A single phenylalanine, set among aliphatic side chains, small polar residues and several lysines, provides the only aromatic ring at the site considered here on a bacterial methionine--tRNA ligase. The binder is a nanobody, which is mutated stepwise, each mutant being compared with the best design so far, termed the parent. All structures and binding effects described here are computed, and none is measured.

Target sequence: MKEQITYDIFDKVDIRVGTVISVKKNEKARKPSLVVEVDFGEEIGIKQSSAQITHYYNEENLKGKQVIGVCNFAEKNIAGVVSQVLILGSIDKEGKVILVHPSQKSENGLPIA

Starting nanobody sequence: EVQLVESGGGLVQPGGSLTLSCAASGFTLSTYDPAWYRQAPGKKRELVAGISDVGITDYMDSVKGRFTISRDNAKNSVYLQMNSLRAEDTAVYYCATEEAFGGYNPGGDPDLWGQGTLVTVSS

This is the structural model for those sequences.
Amino acid sequence: MKEQITYDIFDKVDIRVGTVISVKKNEKARKPSLVVEVDFGEEIGIKQSSAQITHYYNEENLKGKQVIGVCNFAEKNIAGVVSQVLILGSIDKEGKVILVHPSQKSENGLPIA
Amino acid sequence: EVQLVESGGGLVQPGGSLTLSCAASGFTLSTYDPAWYRQAPGKKRELVAGISDVGITDYMDSVKGRFTISRDNAKNSVYLQMNSLRAEDTAVYYCATEEAFGGYNPGGDPDLWGQGTLVTVSS
């Protein structure tokens, strides 16, 4: 279990709902990965992420789905792709990712508490 | 001072074992994705093993089953257990790391490198 935190630490994490609008392979990545573009609404805009999520996801089953993202990390270059947002998911011991989705359709850019 | 310090290198016979250690100072390793790289003379630096902030490991094919990467966040350290060593494992081994970004972000471009520790496998 990770170290105990207070609410002020949690409140610094800017977590939003967004909708996947584009999915493509990151051809330069060492391991199979996808580049995902997510619409987080007008305030935040469209952000991209590179992630190793190819076990369960592809363009056909991820485009149009809503995801949960942490939007206030500094950008990171991942195999030539600038990753601007952390898309949240569970990760098993084999590295297989299941993404977090809202249980019902939500408005892009709404905060997660 | 932010740094990574490797230790545990040395001379070993083929079939032998070594444990490399990498201690992080000046920052908390628990939110980072450390990895071991190696470079033999005249060769390109290559990824040997990586471990994510959530403990997911990855190995180059030639070391699978012989090498084990592990981390101890309480000691702010990462380790490489090397068993069944071969002459081709001779190299300078580097500890390197980058800040985690999702736990399923591949070890692409490490931000911080150690100075390296020499492993020589020779009769």

Residues are numbered sequentially along each chain, without an antibody numbering scheme. In the starting model, CDR3 lies against the target's F73, K76 and a set of aliphatic residues, while CDR2 reaches the target's R30, K31, I91 and G95. Framework residue L47 also rests against target R30.

## Y104→S

Y104 in CDR3 lies against target A51 and I91, and this mutation exchanges its ring for a small hydroxyl side chain. Predicted affinity decreases. The mutant cannot be placed reliably on the target, probably because serine is too short and polar to cover this nonpolar surface.

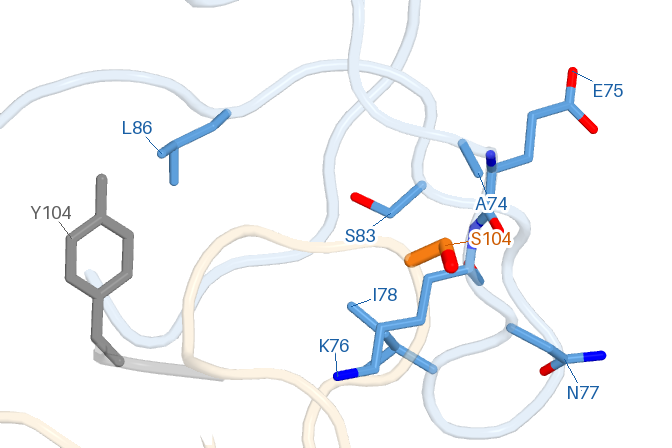
Y104→S overlaid on the parent's pose, with the old side chain in gray, the new one in orange and target residues, including K76, I78 and L86, in blue. The close-ups each come from a single predicted structure, whose polar contacts are dashed; some don't hold up in repeat predictions, and the text doesn't count them.

## E98→R

E98 in CDR3 rests against target K76, and arginine reverses its charge. The mutation is predicted to be deleterious. No dependable binding mode emerges, a result consistent with repulsion between arginine and the target's lysine.

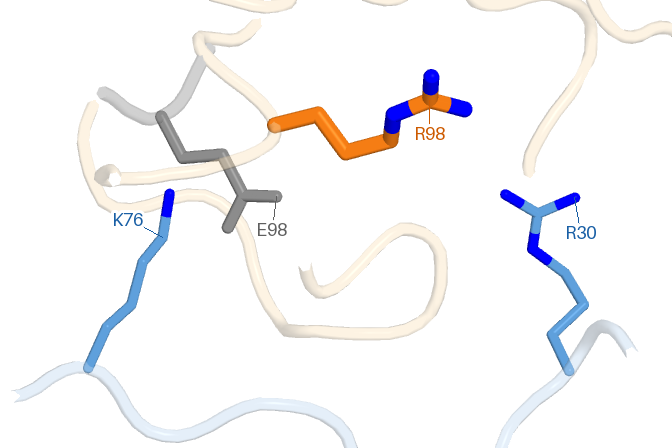
E98→R on the parent's pose, with target R30 and K31's neighbour in the site, K76.

## E98→I

The same glutamate beside target K76 now becomes a branched hydrocarbon. Predicted affinity falls, and the arrangement of the complex is uncertain. Since an uncharged replacement is also unfavourable, losing the acid near the lysine may explain both results better than repulsion alone.

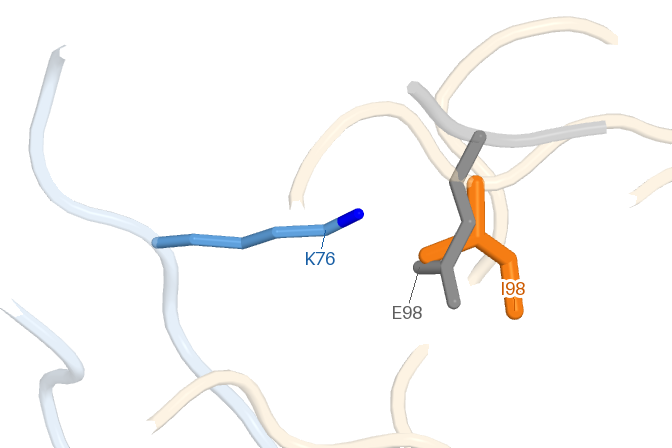
E98→I on the parent's pose, beside target K76.

## G103→D and D109→R

These CDR3 mutations alter residues that only graze the target, G103 at target I91 and D109 at target N77. Together they are expected to reduce affinity. The mutant has no well-defined placement. A carboxylate near isoleucine, or an arginine near a lysine-bearing surface, could be responsible, but the two effects cannot be separated.

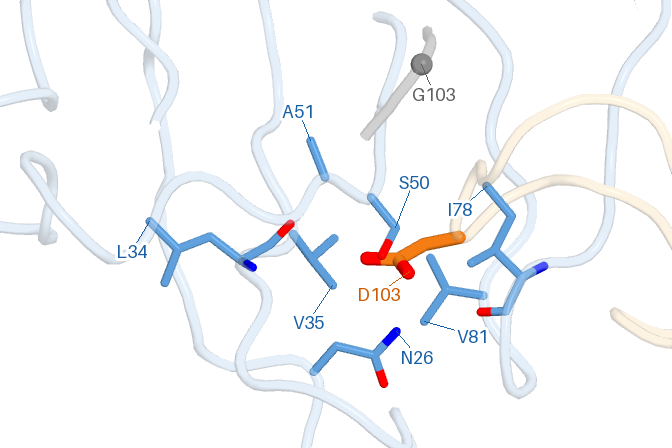
G103→D on the parent's pose, with target residues including S50, A51 and I78.

## D58→G and G107→P

D58 in CDR2 forms salt bridges with target R30 and K31, whereas G107 in CDR3 makes no persistent contact. With both replaced, predicted affinity decreases. The modelled complex is unreliable, which may reflect the lost charge pairing, proline's restriction of the CDR3 backbone, or both.

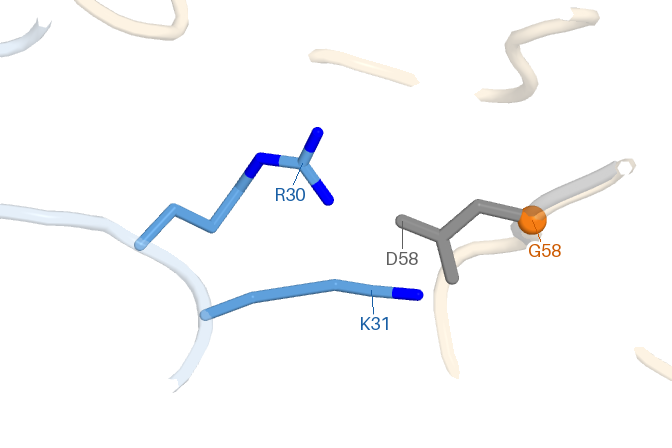
D58→G on the parent's pose, with target R30 and K31.

## D58→K and E98→Y

This mutant replaces both the acid paired with target R30 and K31 and the acid lying against target K76. The combination is predicted to be deleterious, and its contacts cannot be assigned with confidence. Poorer charge complementarity is a likely cause, although neither mutation is isolated.

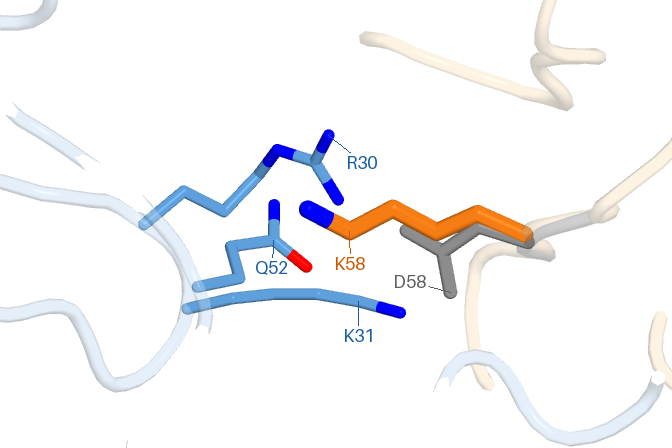
D58→K on the parent's pose, with target R30, K31 and Q52.

## D53→N

D53 in CDR2 has no lasting contact with the target, and asparagine preserves its shape while removing its charge. Predicted affinity increases, and this mutant becomes the parent. N53 also lacks a stable partner, but the nanobody's Y104 gains a hydrogen bond to the backbone of target G89. The benefit appears indirect, and the contacts do not establish its cause.

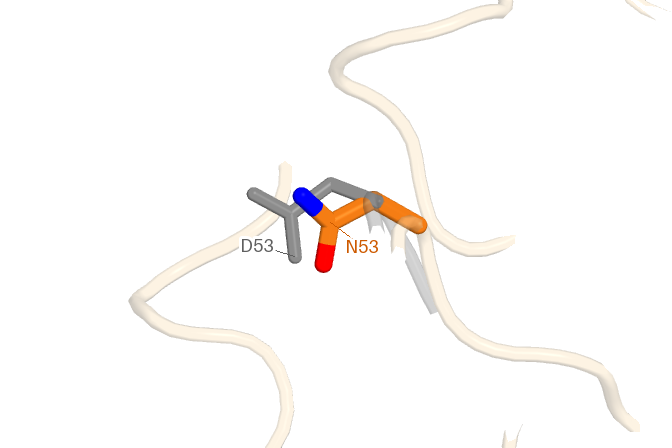
D53→N, with no target residue near enough to be drawn.

## F101→S

F101 in CDR3 sits among target F73, K76, S83, V85 and L86. Shortening it to serine is expected to reduce affinity. No reliable complex is obtained, presumably because a small polar group cannot substitute for a ring that shields largely hydrophobic surface from water.

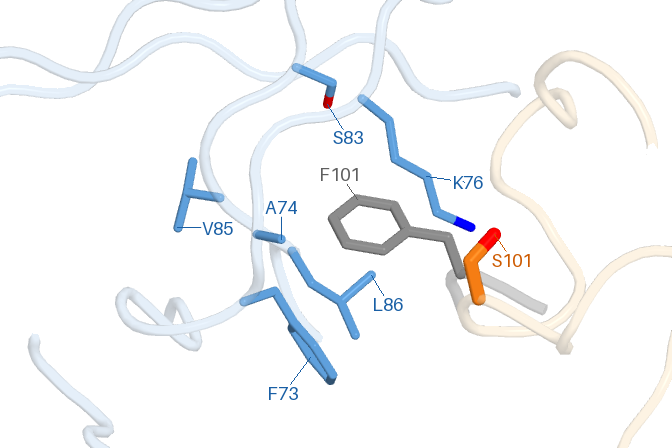
F101→S among target residues including F73, V85 and L86.

## D58→Y and F101→L

In the current parent, D58 pairs with target R30 and leans on target K31, while F101 occupies the patch around target F73. Predicted affinity falls sharply when both are mutated. The binding mode is unresolved. Giving up a salt bridge and an aromatic contact together plausibly accounts for the large effect, though this mutant alone cannot apportion it.

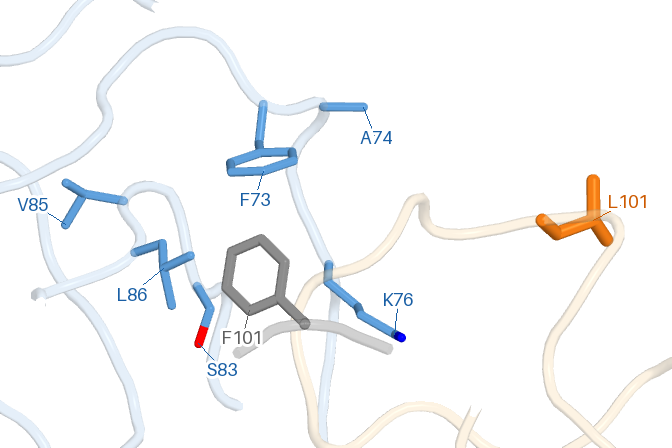
F101→L on the parent's pose, with target residues including F73, K76 and L86.

## F101→I

Isoleucine keeps a hydrophobic side chain where F101 meets target F73, V85, L86 and their neighbours. The mutation is predicted to be deleterious, leaving the nanobody without a convincing placement. Taken with the serine mutant, this suggests that hydrophobicity is insufficient and that the patch prefers the size and flat face of a ring.

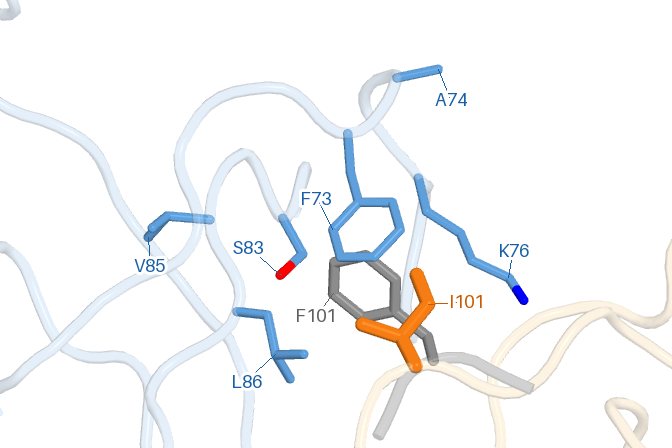
F101→I among target residues including F73, S83 and V85.

## Y59→L and P106→M

Y59 in CDR2 has no regular partner on the target, while P106 in CDR3 touches target Q52 and I78. Predicted affinity rises, and both mutations are carried forward. L59 now makes a backbone hydrogen bond with target R30, and M106 makes one with target Q52, while the bond from Y104 to target G89 disappears. Replacing proline frees a backbone amide and loosens the loop, which may help, but the gain belongs to the pair.

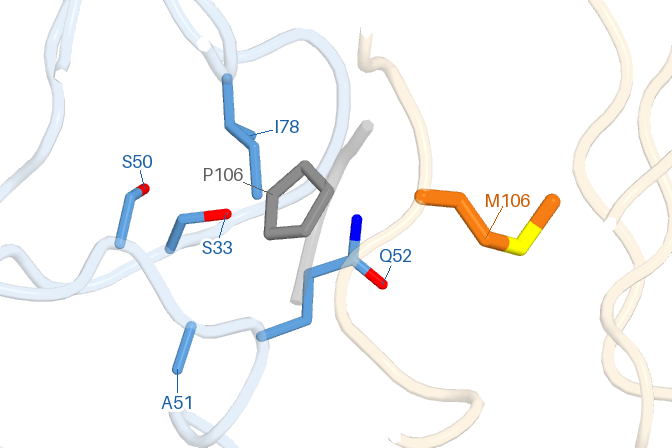
P106→M, with target residues including S50, Q52 and I78.

## D58→F

Here D58, still paired with target R30 and resting on target K31, is changed on its own. Predicted affinity decreases. F58 lies against target R30 without a salt bridge, and Y104 regains its bond to target G89. Contact between a ring and arginine seems a poor substitute for charge pairing at this position.

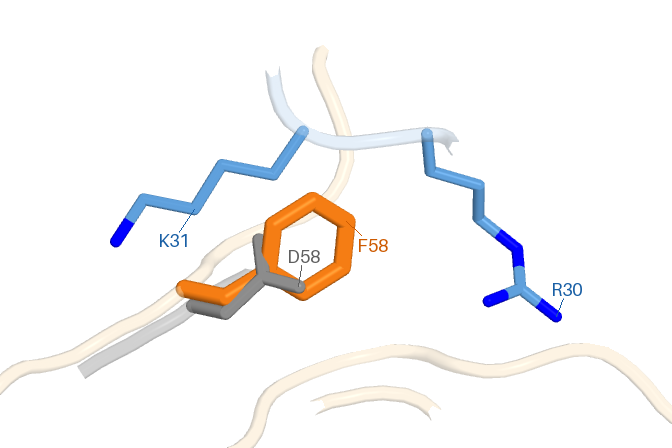
D58→F beside target R30 and K31.

## Y104→L

Y104 now contacts target A51, I53, I91 and V97, shares a main-chain hydrogen bond with target Q52, and bonds to the backbone of target I87. Leucine is expected to reduce affinity greatly. As with serine, no trustworthy binding mode remains. Tyrosine probably suits this position because it combines a long reach, a broad nonpolar face and a hydroxyl for the target's backbone.

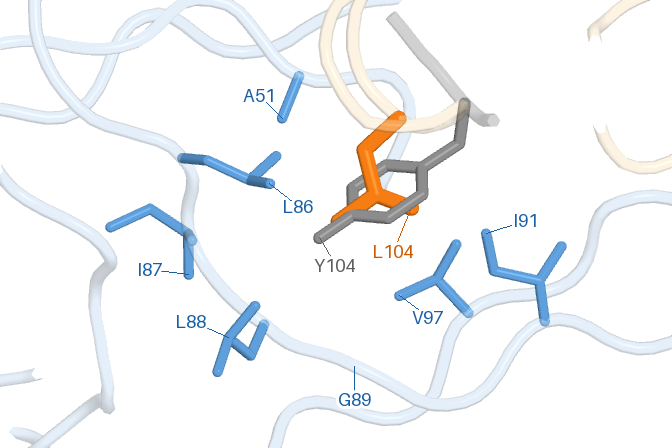
Y104→L, with target residues including A51, I87, I91 and V97.

## D58→Y

Tyrosine again replaces the aspartate facing target R30 and K31, this time with F101 intact. Predicted affinity falls. Y58 touches both basic residues and Y104 bonds to target G89, but the salt bridge is gone. Loss of negative charge is common to every mutant at position 58 and is the simplest explanation. The steeper decline alongside F101→L hints that leucine carries its own cost, although the parents differ.

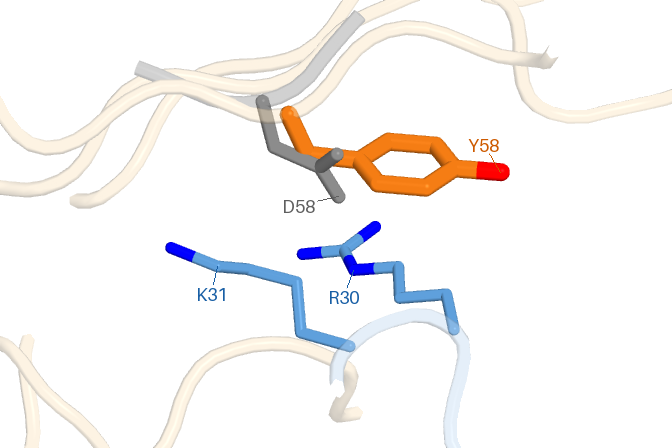
D58→Y beside target R30 and K31.

## G102→R

G102 in CDR3 makes only glancing contact with target L86 and I91. Introducing arginine is predicted to be strongly deleterious. The mutant cannot be positioned with confidence. A long, charged side chain may not fit between F101 and Y104, or the loop may need a backbone conformation that only glycine readily adopts.

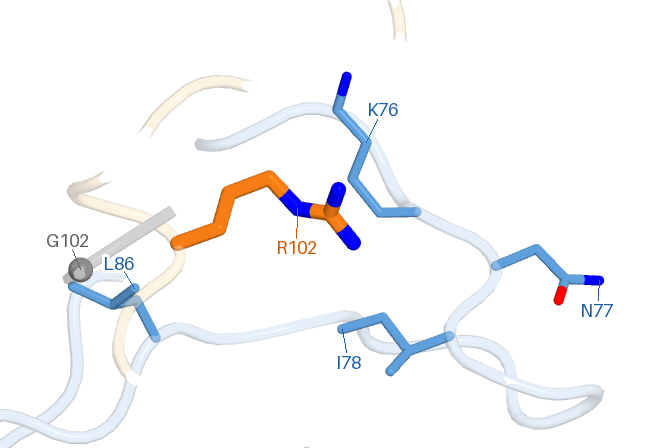
G102→R, with target K76, N77, I78 and L86.

## G103→A

The adjacent glycine, which brushes target I91, receives a methyl group. This mutation is predicted to be neutral, and the parent is retained. A103 settles against target I91, E98 against target K76, and Y104 bonds to target G89. N105 trades its contact with target A51 for a hydrogen bond to the backbone of target S50. There appears to be room for a small side chain, but the added contacts bring no clear computed advantage.

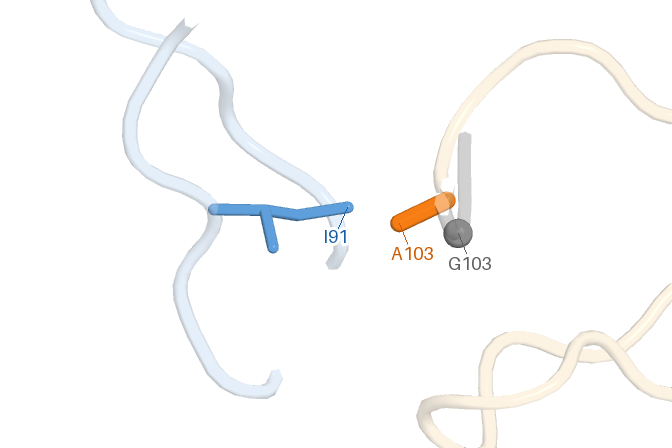
G103→A beside target I91.

## P110→V

P110, late in CDR3, has no sustained contact with the target. With valine in its place, predicted affinity increases greatly, and the mutation is kept. V110 has no stable target contact either, but the loop's interactions shift. D109 gains a main-chain hydrogen bond with target N77, and Y104 reaches target L86 while losing its main-chain bond with target Q52. N105 leaves target A51 and bonds to the backbone of target Q52. Removing proline's constraint probably lets CDR3 fit the surface more closely.

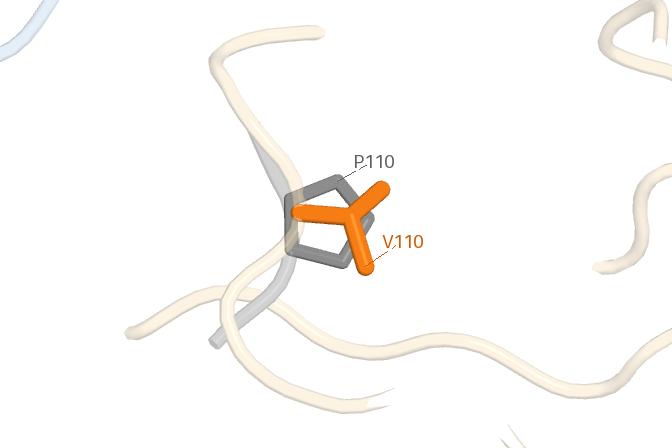
P110→V, with no target residue near enough to be drawn.

## The resulting interface

The best design overall carries D53→N, Y59→L, P106→M and P110→V. Its predicted affinity is far higher than that of the starting nanobody, and its interface is modelled with confidence.

Final nanobody sequence: EVQLVESGGGLVQPGGSLTLSCAASGFTLSTYDPAWYRQAPGKKRELVAGISNVGITDLMDSVKGRFTISRDNAKNSVYLQMNSLRAEDTAVYYCATEEAFGGYNMGGDVDLWGQGTLVTVSS

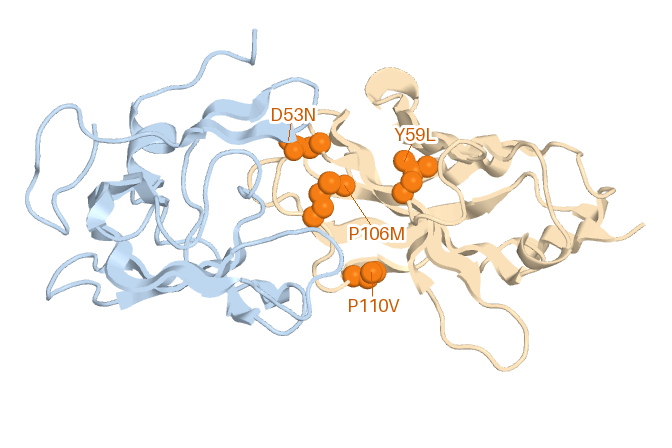
The whole final complex, with the target in pale blue, the nanobody in pale orange and side chains that differ from the start as orange spheres.

The predictions favour an interface built on two aromatic residues in CDR3. F101 covers the patch around target F73, V85 and L86, while Y104 lies against target I53, L86, I91 and V97 and bonds to the backbone of target I87. Acids are preferred opposite the target's basic residues, with D58 forming a salt bridge to target R30 and E98 to target K76. I56, against target I91, K93 and G95, and E99, with a backbone hydrogen bond to target K76, also take part, although alternatives to them are untested.

The predicted gains all leave these residues in place and alter their surroundings. They favour asparagine at 53, leucine at 59 together with methionine at 106, and above all valine at 110, in a CDR3 that hydrogen-bonds to target Q52 and N77. Position 102 is best left as glycine, while 103 accepts alanine. The changes to avoid, on these predictions, are non-aromatic side chains at 101 or 104, a bulky charged residue at 102, and loss of the acid at 58 or 98.